A Minibinder for the C-terminal Domain of an McjB-like Protein from *Bacillales*

The most distinctive feature of this site is a phenylalanine on a helix of the target, set between a proline and a lysine. It offers a broad aromatic surface to a binder, but positive charge lies close by. The target is the microcin J25-processing protein McjB C-terminal domain-containing protein, and the binder is a 68-residue minibinder.

Target sequence: MVLILQKVKTLVSLDSRKRKMLNEAFFYLAWARILKIIPFKKLAPSLGIQMEETTLENIRENRETLQNVSDVIHIMSIYTFWESQCLVKAIAGMKMLQKRRIESTLYFGTAKDEEGKMIAHAWLRSGAFYVTGVEGMEKFTVVTKFANRIIDKEIRGNNDENQ
Starting design: MDESEEEELNSAIVYAIFLLFDLDDLRRRAKGGNEPLQEYLDKVQDIASRFLEYLIELREEEQRRRRQ

Co-folded model of the target and the binder:
């Protein structure tokens, strides 16, 4: 709690660019909630290539942006009038990174609770940095994942037509 | 299982995961006054959990067959 309050103070006192990122996080959290309403078949292409991962290699130029995206999503998810679940936060983070042409991997994992019921969790990674959903993710076994690559990197395919 | 059937299975797994997320959200909203609704949602959650577990198991079985 103290660390969260200190982060909020820092972000609120920042320049207009950081305040604009907070507004963006609000928008994408709301947008991600709306995206959950559409049929999965329409949503899946926007998540990326299923069962693929992006690089674990850190890109030095991305470090500050990754931290800022993580921070603003965390702050907005705490201080909005609605509670944002891990899926919504992960999708919002993915969209903010995609807008900045930063690739990411969205993970879905499962675990069993104390009653033996299967529960799910979603988290987002870019490079070696875990942007959202990092708390408790180690309890979950990855079941599926999506590599969100930058659009101008084409979907890999055989260049020879079947040609 | 061919490539089209594997794609359908992977899509079904993600759909089941999204269903679990939605049910968890609905269960949280139902707390504090909707006792019959809470019991119903708990039952649907159990069914969805077992469905997801079945789908994951089916995919693992198919993957084992392909290693031969």
């Amino acid at each position: 709690m103290v660390l969260i309050l200190q982060k909020v103070k820092t972000l609120v006192s920042l320049d207009s660019r950081k305040r604009k990122m907070l507004n963006e996080a609000f928008f994408y959290l709301a947008w991600a909630r709306i995206l959950k309403i559409i049929p999965f078949k329409k949503l899946a292409p926007s998540l990326g290539i299923q069962m693929e991962e992006t690089t674990l290699e850190n890109i030095r130029e991305n470090r500050e942006t990754l931290q800022n995206v993580s921070d603003v999503i965390h702050i907005m998810s705490i201080y909005t009038f609605w509670e944002s679940q891990c899926l919504v936060k992960a999708i919002a983070g993915m969209k903010m990174l995609q807008k900045r042409r930063i690739e990411s991997t969205l993970y879905f994992g499962t675990a069993k609770d104390e009653e033996g019921k299967m529960i799910a969790h979603a988290w987002l990674r870019s490079g070696a940095f875990y942007v959202t959903g990092v708390e408790g993710m180690e309890k979950f076994t990855v079941v599926t994942k999506f590599a969100n690559r930058i659009i101008d990197k084409e979907i890999r395919g055989n260049n020879d037509e079947n040609q | 299982m061919d490539e089209s059937e594997e794609e359908e299975l992977n899509s079904a797994i993600v759909y089941a995961i999204f269903l679990l997320f939605d049910l968890d959200d609905l269960r949280r909203r139902a707390k504090g006054g909707n006792e019959p609704l809470q019991e119903y949602l708990d039952k649907v959650q159990d069914i969805a959990s077992r469905f997801l577990e079945y789908l994951i198991e089916l995919r693992e079985e198919e993957q084992r067959r392909r290693r031969q």

The phenylalanine is the target's Phe40, between Pro39 and Lys41. Beyond it lies a nonpolar patch formed by the target's Leu43, Leu87 and Phe108, and then strands carrying Met118, Ala120 and Val143. In the starting design, helix 1 of the binder covered this ground with Val14, Phe18 and Phe21. Helix 2 placed Asp46 and Glu53 in salt bridges with the target's Lys117 and Lys112, and Arg59 near its Val143.

Binding effects were judged in silico, from a model's view of each interface; structures and outcomes alike were computed, not measured. Each round made two substitutions in the template, the best design so far. They were carried forward only if predicted binding improved; otherwise both were dropped.

Round 1 put methionine in place of Phe18 and glutamate in place of Asp22, and predicted binding was essentially unchanged. Phe18 had packed against the target's Leu43, Leu87 and Phe108, whereas Met18 made only light contact with Phe40 and Leu87. Glu22 kept the salt bridge that Asp22 had made with the target's Lys36. Both substitutions preserved the general character of the side chain, nonpolar in one case and acidic in the other, which may be why little changed. The template stayed as it was.

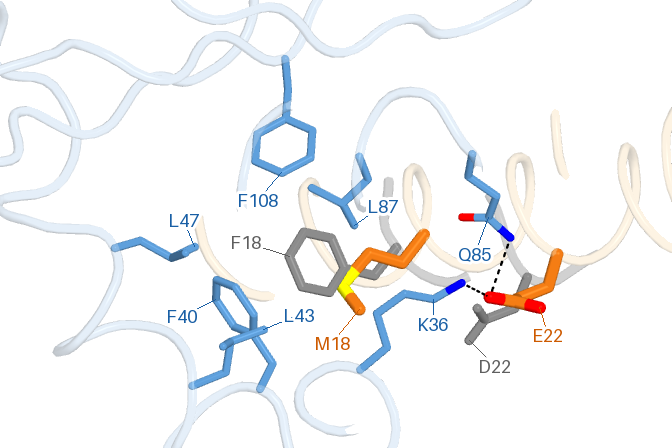
Methionine (orange) in place of the binder's Phe18 (gray) and glutamate (orange) in place of its Asp22 (gray), with the target's Lys36, Phe40, Leu43, Leu47, Gln85, Leu87 and Phe108 in blue. In every panel, a dashed line is a polar contact in that particular model; the discussion ignores those that don't recur across predictions.

Round 2 put glycine in place of Val14 and methionine in place of Asp24, and the result was a better predicted binder. Val14 had packed on the target's Phe40 and Phe146; Gly14 kept only a light touch on Phe40. Asp24 had no lasting contact with the target, while Met24 packed on Ile119 and Ala120. Nearby, the binder's Leu20 gained contact with the target's Met118 and Ala120. A nonpolar side chain plausibly suits that strand better than an acidic one, but the two substitutions were not tested apart. Both Gly14 and Met24 entered the template.

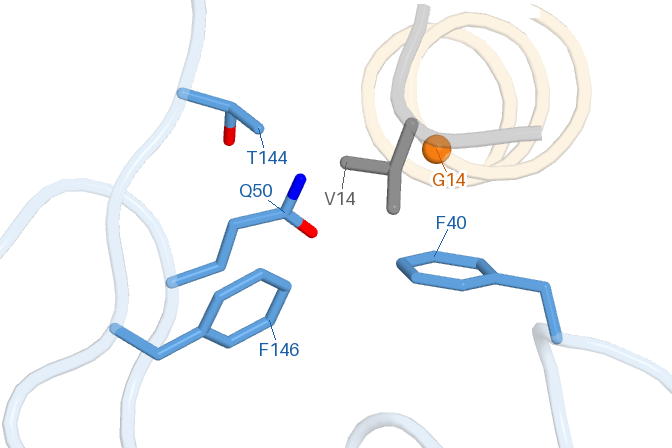
Glycine in place of the binder's Val14, near the target's Phe40, Gln50, Thr144 and Phe146.

Round 3 put glutamate in place of Arg28 and methionine in place of Ser49, and predicted binding was reduced. Arg28 had formed a salt bridge with the target's Glu83. Glu28 carried the same charge as that residue, and the contact vanished. Met49 still packed on the target's Met118, as Ser49 had, but the salt bridge between the binder's Asp46 and the target's Lys117 was lost. The reversed charge at position 28 may have contributed, though the pair cannot be separated.

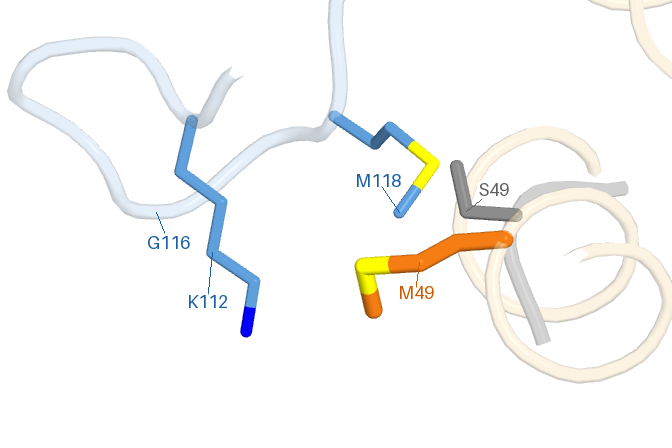
Methionine in place of the binder's Ser49, near the target's Lys112, Gly116 and Met118.

Round 4 put valine in place of both Ser49 and Arg59, and predicted affinity was lower. Val49 kept its packing on the target's Met118. Arg59 had packed on the target's Met51, and its side chain had hydrogen-bonded to the backbone of Val143; Val59 did neither. Valine cannot make such a side-chain hydrogen bond, so its loss is a reasonable suspect. The binder's Phe21 also lost its backbone hydrogen bond to the target's Gln85, and Asp42 replaced Asp46 as the salt-bridge partner of Lys117.

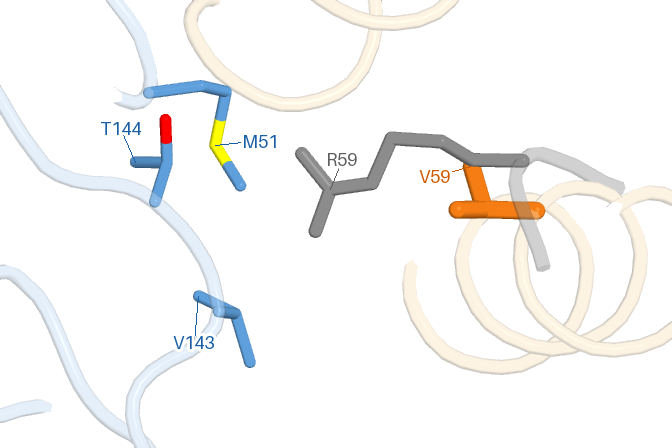
Valine in place of the binder's Arg59, near the target's Met51, Val143 and Thr144.

Round 5 put proline in place of Tyr15 and aspartate in place of Glu53, and predicted binding was about the same. Tyr15 had packed on the target's Pro39, Phe40 and Lys41; Pro15 held only Phe40. Glu53 had packed on Met118 and formed a salt bridge with Lys112, but the shorter Asp53 merely brushed Met118. The backbone hydrogen bond from Phe21 to the target's Gln85 went too. The contacts do not explain why these losses cost so little.

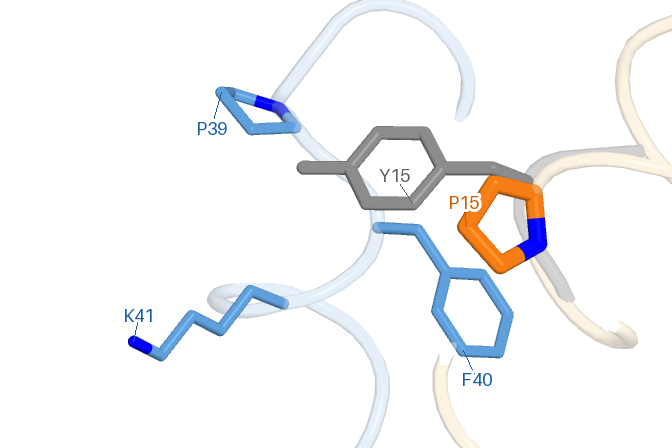
Proline in place of the binder's Tyr15, near the target's Pro39, Phe40 and Lys41.

Round 6 put tyrosine in place of Ser11 and phenylalanine in place of Ile17, which made a poorer predicted binder. Ser11 had only grazed the target, while Tyr11 packed on Phe40 and Lys41. Phe17 kept Ile17's contact with the target's Phe108 and added Gly109, Thr110 and Ala120. Against these gains, the side chain of the binder's Gln45 lost its hydrogen bond to the backbone of the target's Met118, and Phe21 lost its packing on Gln85. More contact did not mean better predicted binding here, and the contacts leave the cause open.

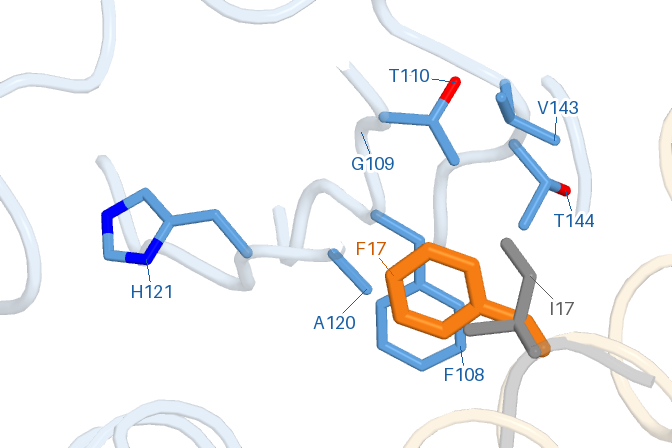
Phenylalanine in place of the binder's Ile17, near the target's Phe108, Gly109, Thr110, Ala120, His121, Val143 and Thr144.

Round 7 put arginine in place of Glu8 and methionine in place of Phe21, with predicted affinity neither clearly higher nor lower. Glu8 had formed a salt bridge with the target's Lys41, which Arg8, being positively charged, could not replace. Met21 gave up Phe21's contacts with Gln85 and Cys86, including the backbone hydrogen bond to Gln85, but still packed on the target's Leu87, Phe108, Ala120, His121 and Ala122. Methionine is also large and nonpolar, which may be why it served. The binder's Asp25 picked up a hydrogen bond to Gln85.

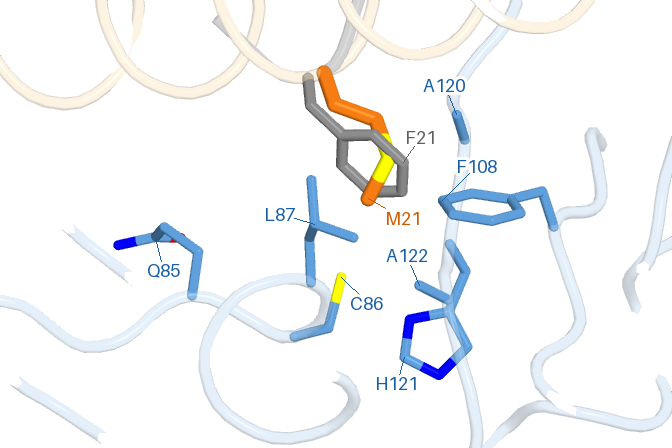
Methionine in place of the binder's Phe21, near the target's Gln85, Cys86, Leu87, Phe108, Ala120, His121 and Ala122.

Round 8 put methionine in place of Phe18 and serine in place of Phe21, and predicted binding was greatly reduced. Met18 packed on the target's Lys36, Phe40, Leu43 and Leu87, though not on Phe108. Ser21 retained only faint contact with Gln85 and Ala120 where Phe21 had covered seven target residues. The hydrogen bond from the backbone of the binder's Asn10 to the target's Gln50 also disappeared. Since Met18 had been tolerated in round 1, the small, polar Ser21 is the likelier cause, but this round did not isolate it.

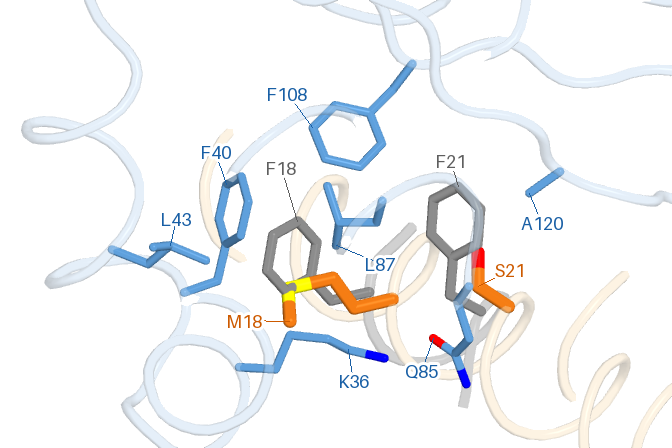
Serine in place of the binder's Phe21 and methionine in place of its Phe18, near the target's Lys36, Phe40, Leu43, Gln85, Leu87, Phe108 and Ala120.

Round 9 put valine in place of Leu20 and alanine in place of Arg28, and predicted binding held level. Leu20's packing on the target's Met118 and Ala120 thinned to a light touch with the shorter valine. Ala28 could not form the salt bridge that Arg28 had made with the target's Glu83. That bridge therefore seemed dispensable in this setting, which suggests that losing it was not, by itself, what hurt round 3.

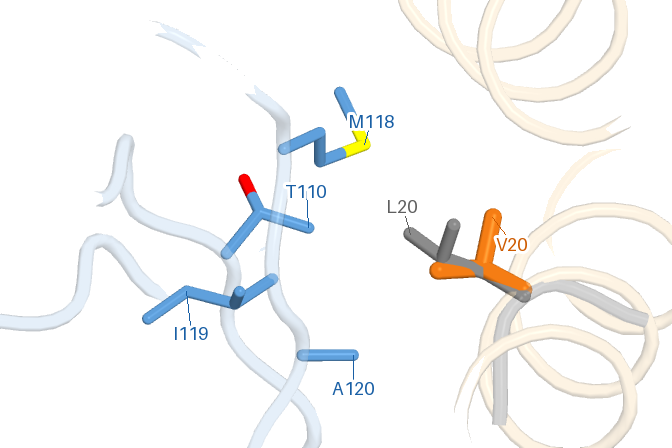
Valine in place of the binder's Leu20, near the target's Thr110, Met118, Ile119 and Ala120.

Round 10 put glutamine in place of Glu8 and threonine in place of Asp25, without a meaningful change in predicted affinity. The uncharged Gln8 lost the salt bridge with the target's Lys41, as Arg8 had. Thr25 grazed the target's Glu83 and Gln85, much as Asp25 had grazed Gln85. Neither position appeared to carry much of the predicted binding.

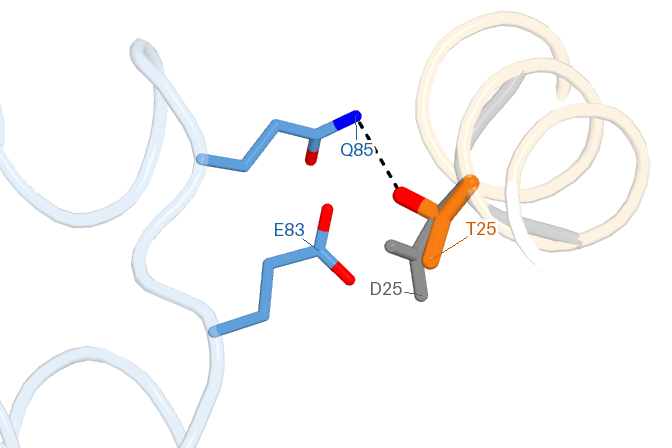
Threonine in place of the binder's Asp25, near the target's Glu83 and Gln85.

Round 11 put phenylalanine in place of Ser11 and valine in place of Tyr15, and predicted binding improved. Phe11 packed on the target's Phe40 and Lys41, where Ser11 had made only passing contact. Val15 kept Tyr15's contact with Phe40 but gave up Pro39 and Lys41. The binder's Asn10 gained packing on the target's Met51, while Arg59 lost it. An aromatic, nonpolar side chain is a natural partner for Phe40, yet Tyr11 had reached the same two residues in a poorer round, so those contacts alone do not explain the gain. Both Phe11 and Val15 joined the template.

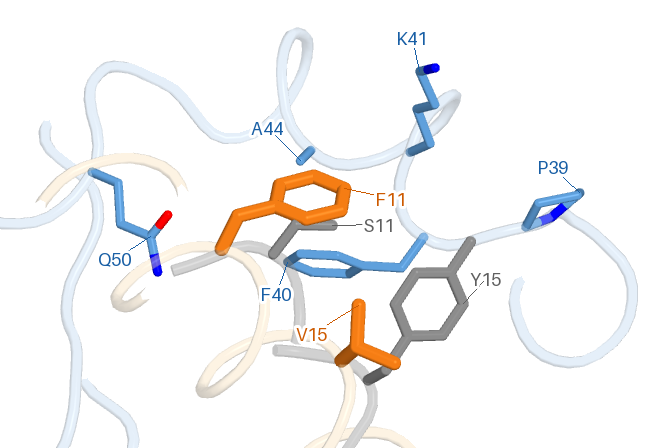
Phenylalanine in place of the binder's Ser11 and valine in place of its Tyr15, near the target's Pro39, Phe40, Lys41, Ala44 and Gln50.

Round 12 put glutamate in place of Gly14 and tryptophan in place of Asp25, and the design became a much poorer predicted binder. Glu14 gained packing on the target's Phe40, Gln50, Thr144 and Phe146 and a hydrogen bond to Gln50, but Asn10 lost its own backbone hydrogen bond to Gln50 and its packing on Met51. Trp25 only skimmed Arg33, Glu83 and Gln85. A charged side chain beside two phenylalanines is a plausible liability, although Trp25 may share the blame.

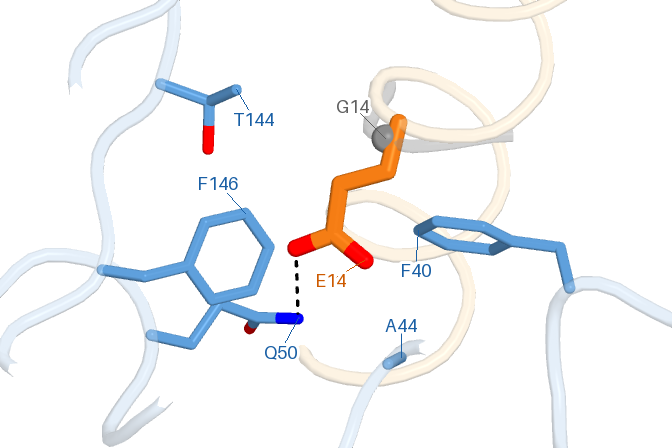
Glutamate in place of the binder's Gly14, near the target's Phe40, Ala44, Gln50, Thr144 and Phe146.

Round 13 put isoleucine in place of Leu20 and alanine in place of Phe21, and predicted binding was reduced. Ile20 touched the target's Met118 and Ala120 only lightly, as Val20 had in round 9 at no evident cost. Ala21 kept just a slight contact with Phe108 and lost the rest of Phe21's contacts, including the backbone hydrogen bond to Gln85. The loss of side-chain size at position 21 is the likelier reason, but the pair was not split.

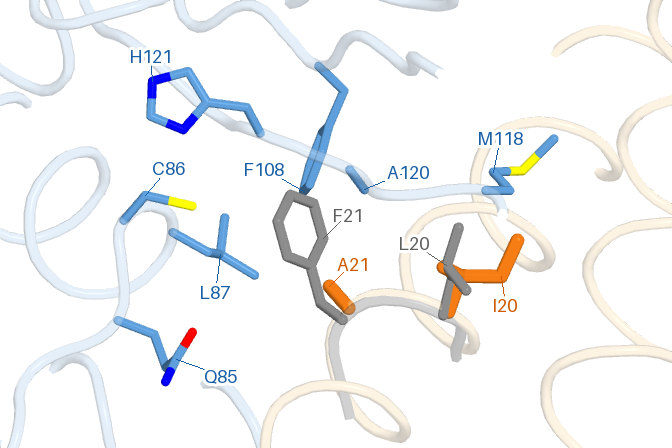
Alanine in place of the binder's Phe21 and isoleucine in place of its Leu20, near the target's Gln85, Cys86, Leu87, Phe108, Met118, Ala120 and His121.

Round 14 put glutamate in place of Asp25 and lysine in place of Arg29, and predicted binding was unchanged. Glu25 formed a salt bridge with the target's Lys36, which Asp25 had only touched. Position 29 had no lasting contact with the target before or after, and its positive charge was kept. The new salt bridge brought no visible benefit.

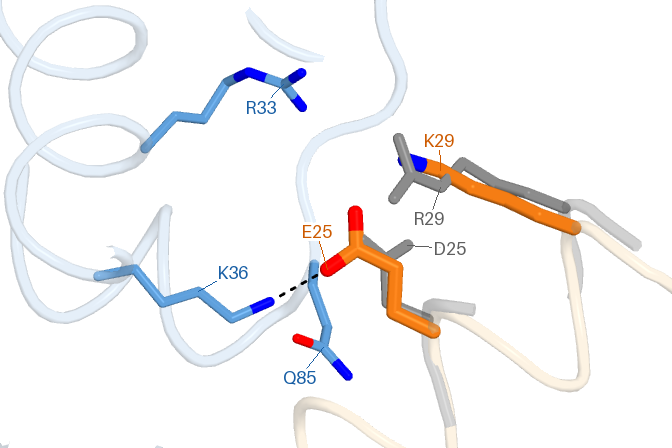
Glutamate in place of the binder's Asp25 and lysine in place of its Arg29, near the target's Arg33, Lys36 and Gln85.

Round 15 put methionine in place of Phe18 and glutamine in place of Leu26, and predicted affinity stayed about where it was. Met18 packed on the target's Lys36, Phe40, Leu43, Leu87 and Phe108, losing only Leu47 from Phe18's set. Position 26 did not contact the target with either residue. Phe21 lost its backbone hydrogen bond to Gln85, again without a clear penalty.

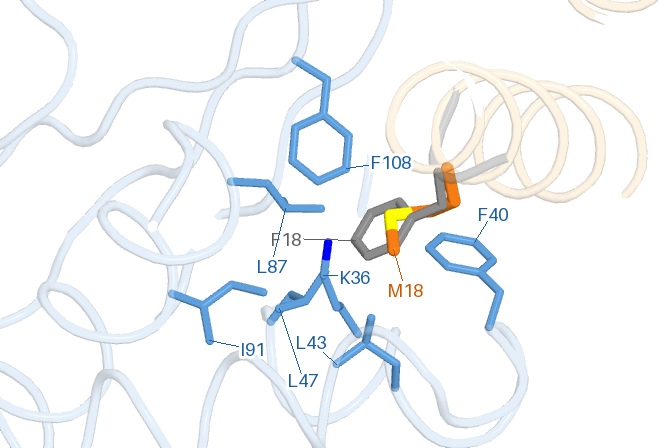
Methionine in place of the binder's Phe18, near the target's Lys36, Phe40, Leu43, Leu47, Leu87, Ile91 and Phe108.

Round 16 put methionine in place of Phe18 and serine in place of Asp42, with no real difference in predicted binding. Met18 held the target's Phe40, Leu87 and Phe108 but not Leu43 or Leu47. Ser42 hydrogen-bonded to the target's Lys117, which Asp42 had barely met. Gln45 also gained packing on Lys117, while Phe21 lost its packing on Gln85 and Cys86.

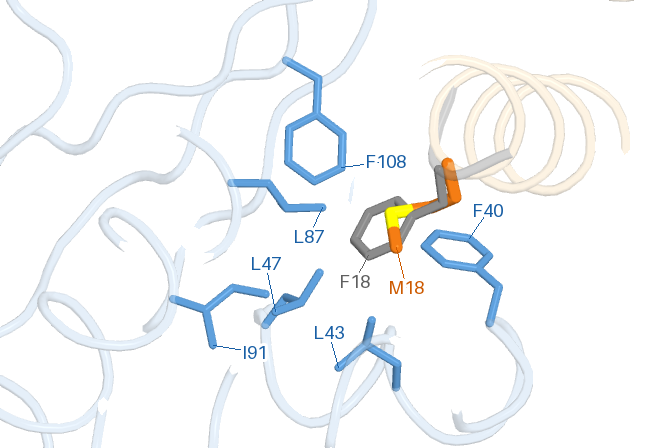
Methionine in place of the binder's Phe18, near the target's Phe40, Leu43, Leu47, Leu87, Ile91 and Phe108.

Round 17 put glutamate in place of Asp25 and serine in place of Asp42, and the design was predicted to bind about as well as the template. Glu25 grazed Gln85 and this time formed no salt bridge with Lys36. Ser42 again hydrogen-bonded to the target's Lys117. Both changes lay in weakly engaged places, which fits the flat result.

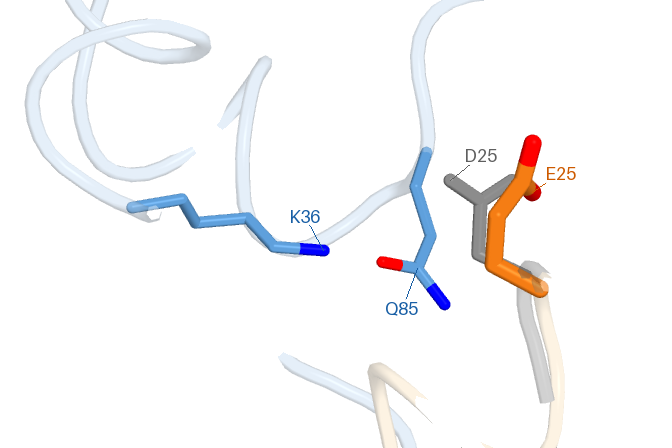
Glutamate in place of the binder's Asp25, near the target's Lys36 and Gln85.

Round 18 put glutamate in place of Asp25 and glycine in place of Ser49, and predicted binding was again much the same. Glu25 once more only grazed Gln85. Gly49, with no side chain to pack, was left with slight contact to the target's Met118, while Leu20 gained contact with Ile119.

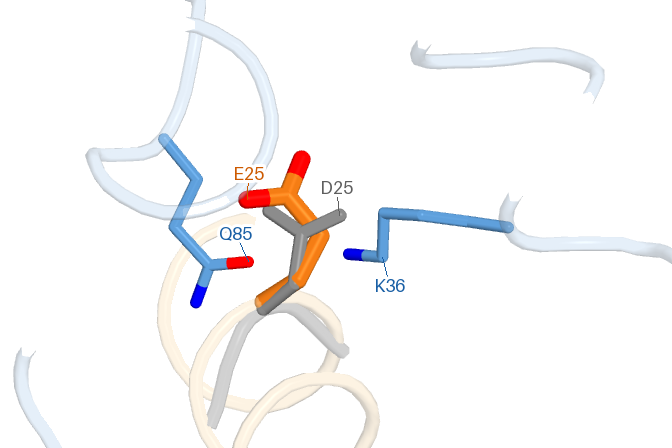
Glutamate in place of the binder's Asp25, near the target's Lys36 and Gln85.

The best design overall was therefore the one from round 11, carrying Phe11, Gly14, Val15 and Met24. It was predicted to bind far better than the starting design, and the model was confident of its interface.

Final design: MDESEEEELNFAIGVAIFLLFDLMDLRRRAKGGNEPLQEYLDKVQDIASRFLEYLIELREEEQRRRRQ

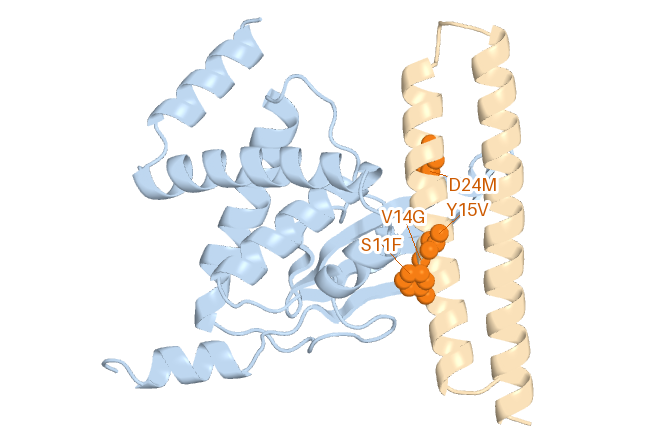
The whole final complex, with the target in pale blue, the binder in pale orange, and the side chains that differ from the starting design as orange spheres.

What the predictions favor is a nonpolar face on helix 1 and a more polar, charged one on helix 2. Position 21 matters most clearly: it wants a large nonpolar side chain against the target's Leu87, Phe108 and Ala120. Phenylalanine or methionine served, whereas both rounds with a small residue there did worse. Position 18 needs a similar side chain, and methionine matched phenylalanine whenever Phe21 was kept. Phenylalanine at 11 and valine at 15 suit the surface around the target's Phe40, and methionine at 24 suits Ile119 and Ala120, though these came in pairs and their separate shares are unknown. Glycine at 14 belongs to the best design, and glutamate there is best avoided.

On helix 2, Asp46 faces the target's Lys117, and Arg59 reaches the backbone of Val143; arginine is worth keeping at 59, since its loss came with weaker predicted binding. Serine at 49 is a safe choice: glycine was tolerated, but methionine and valine appeared only in poorer rounds. The salt bridges made by Glu8, Arg28 and Glu53 could each be lost without evident cost, though glutamate at 28, facing the target's Glu83, is a poor bet. Above all, added contacts should not be mistaken for added affinity, as rounds 6 and 12 showed.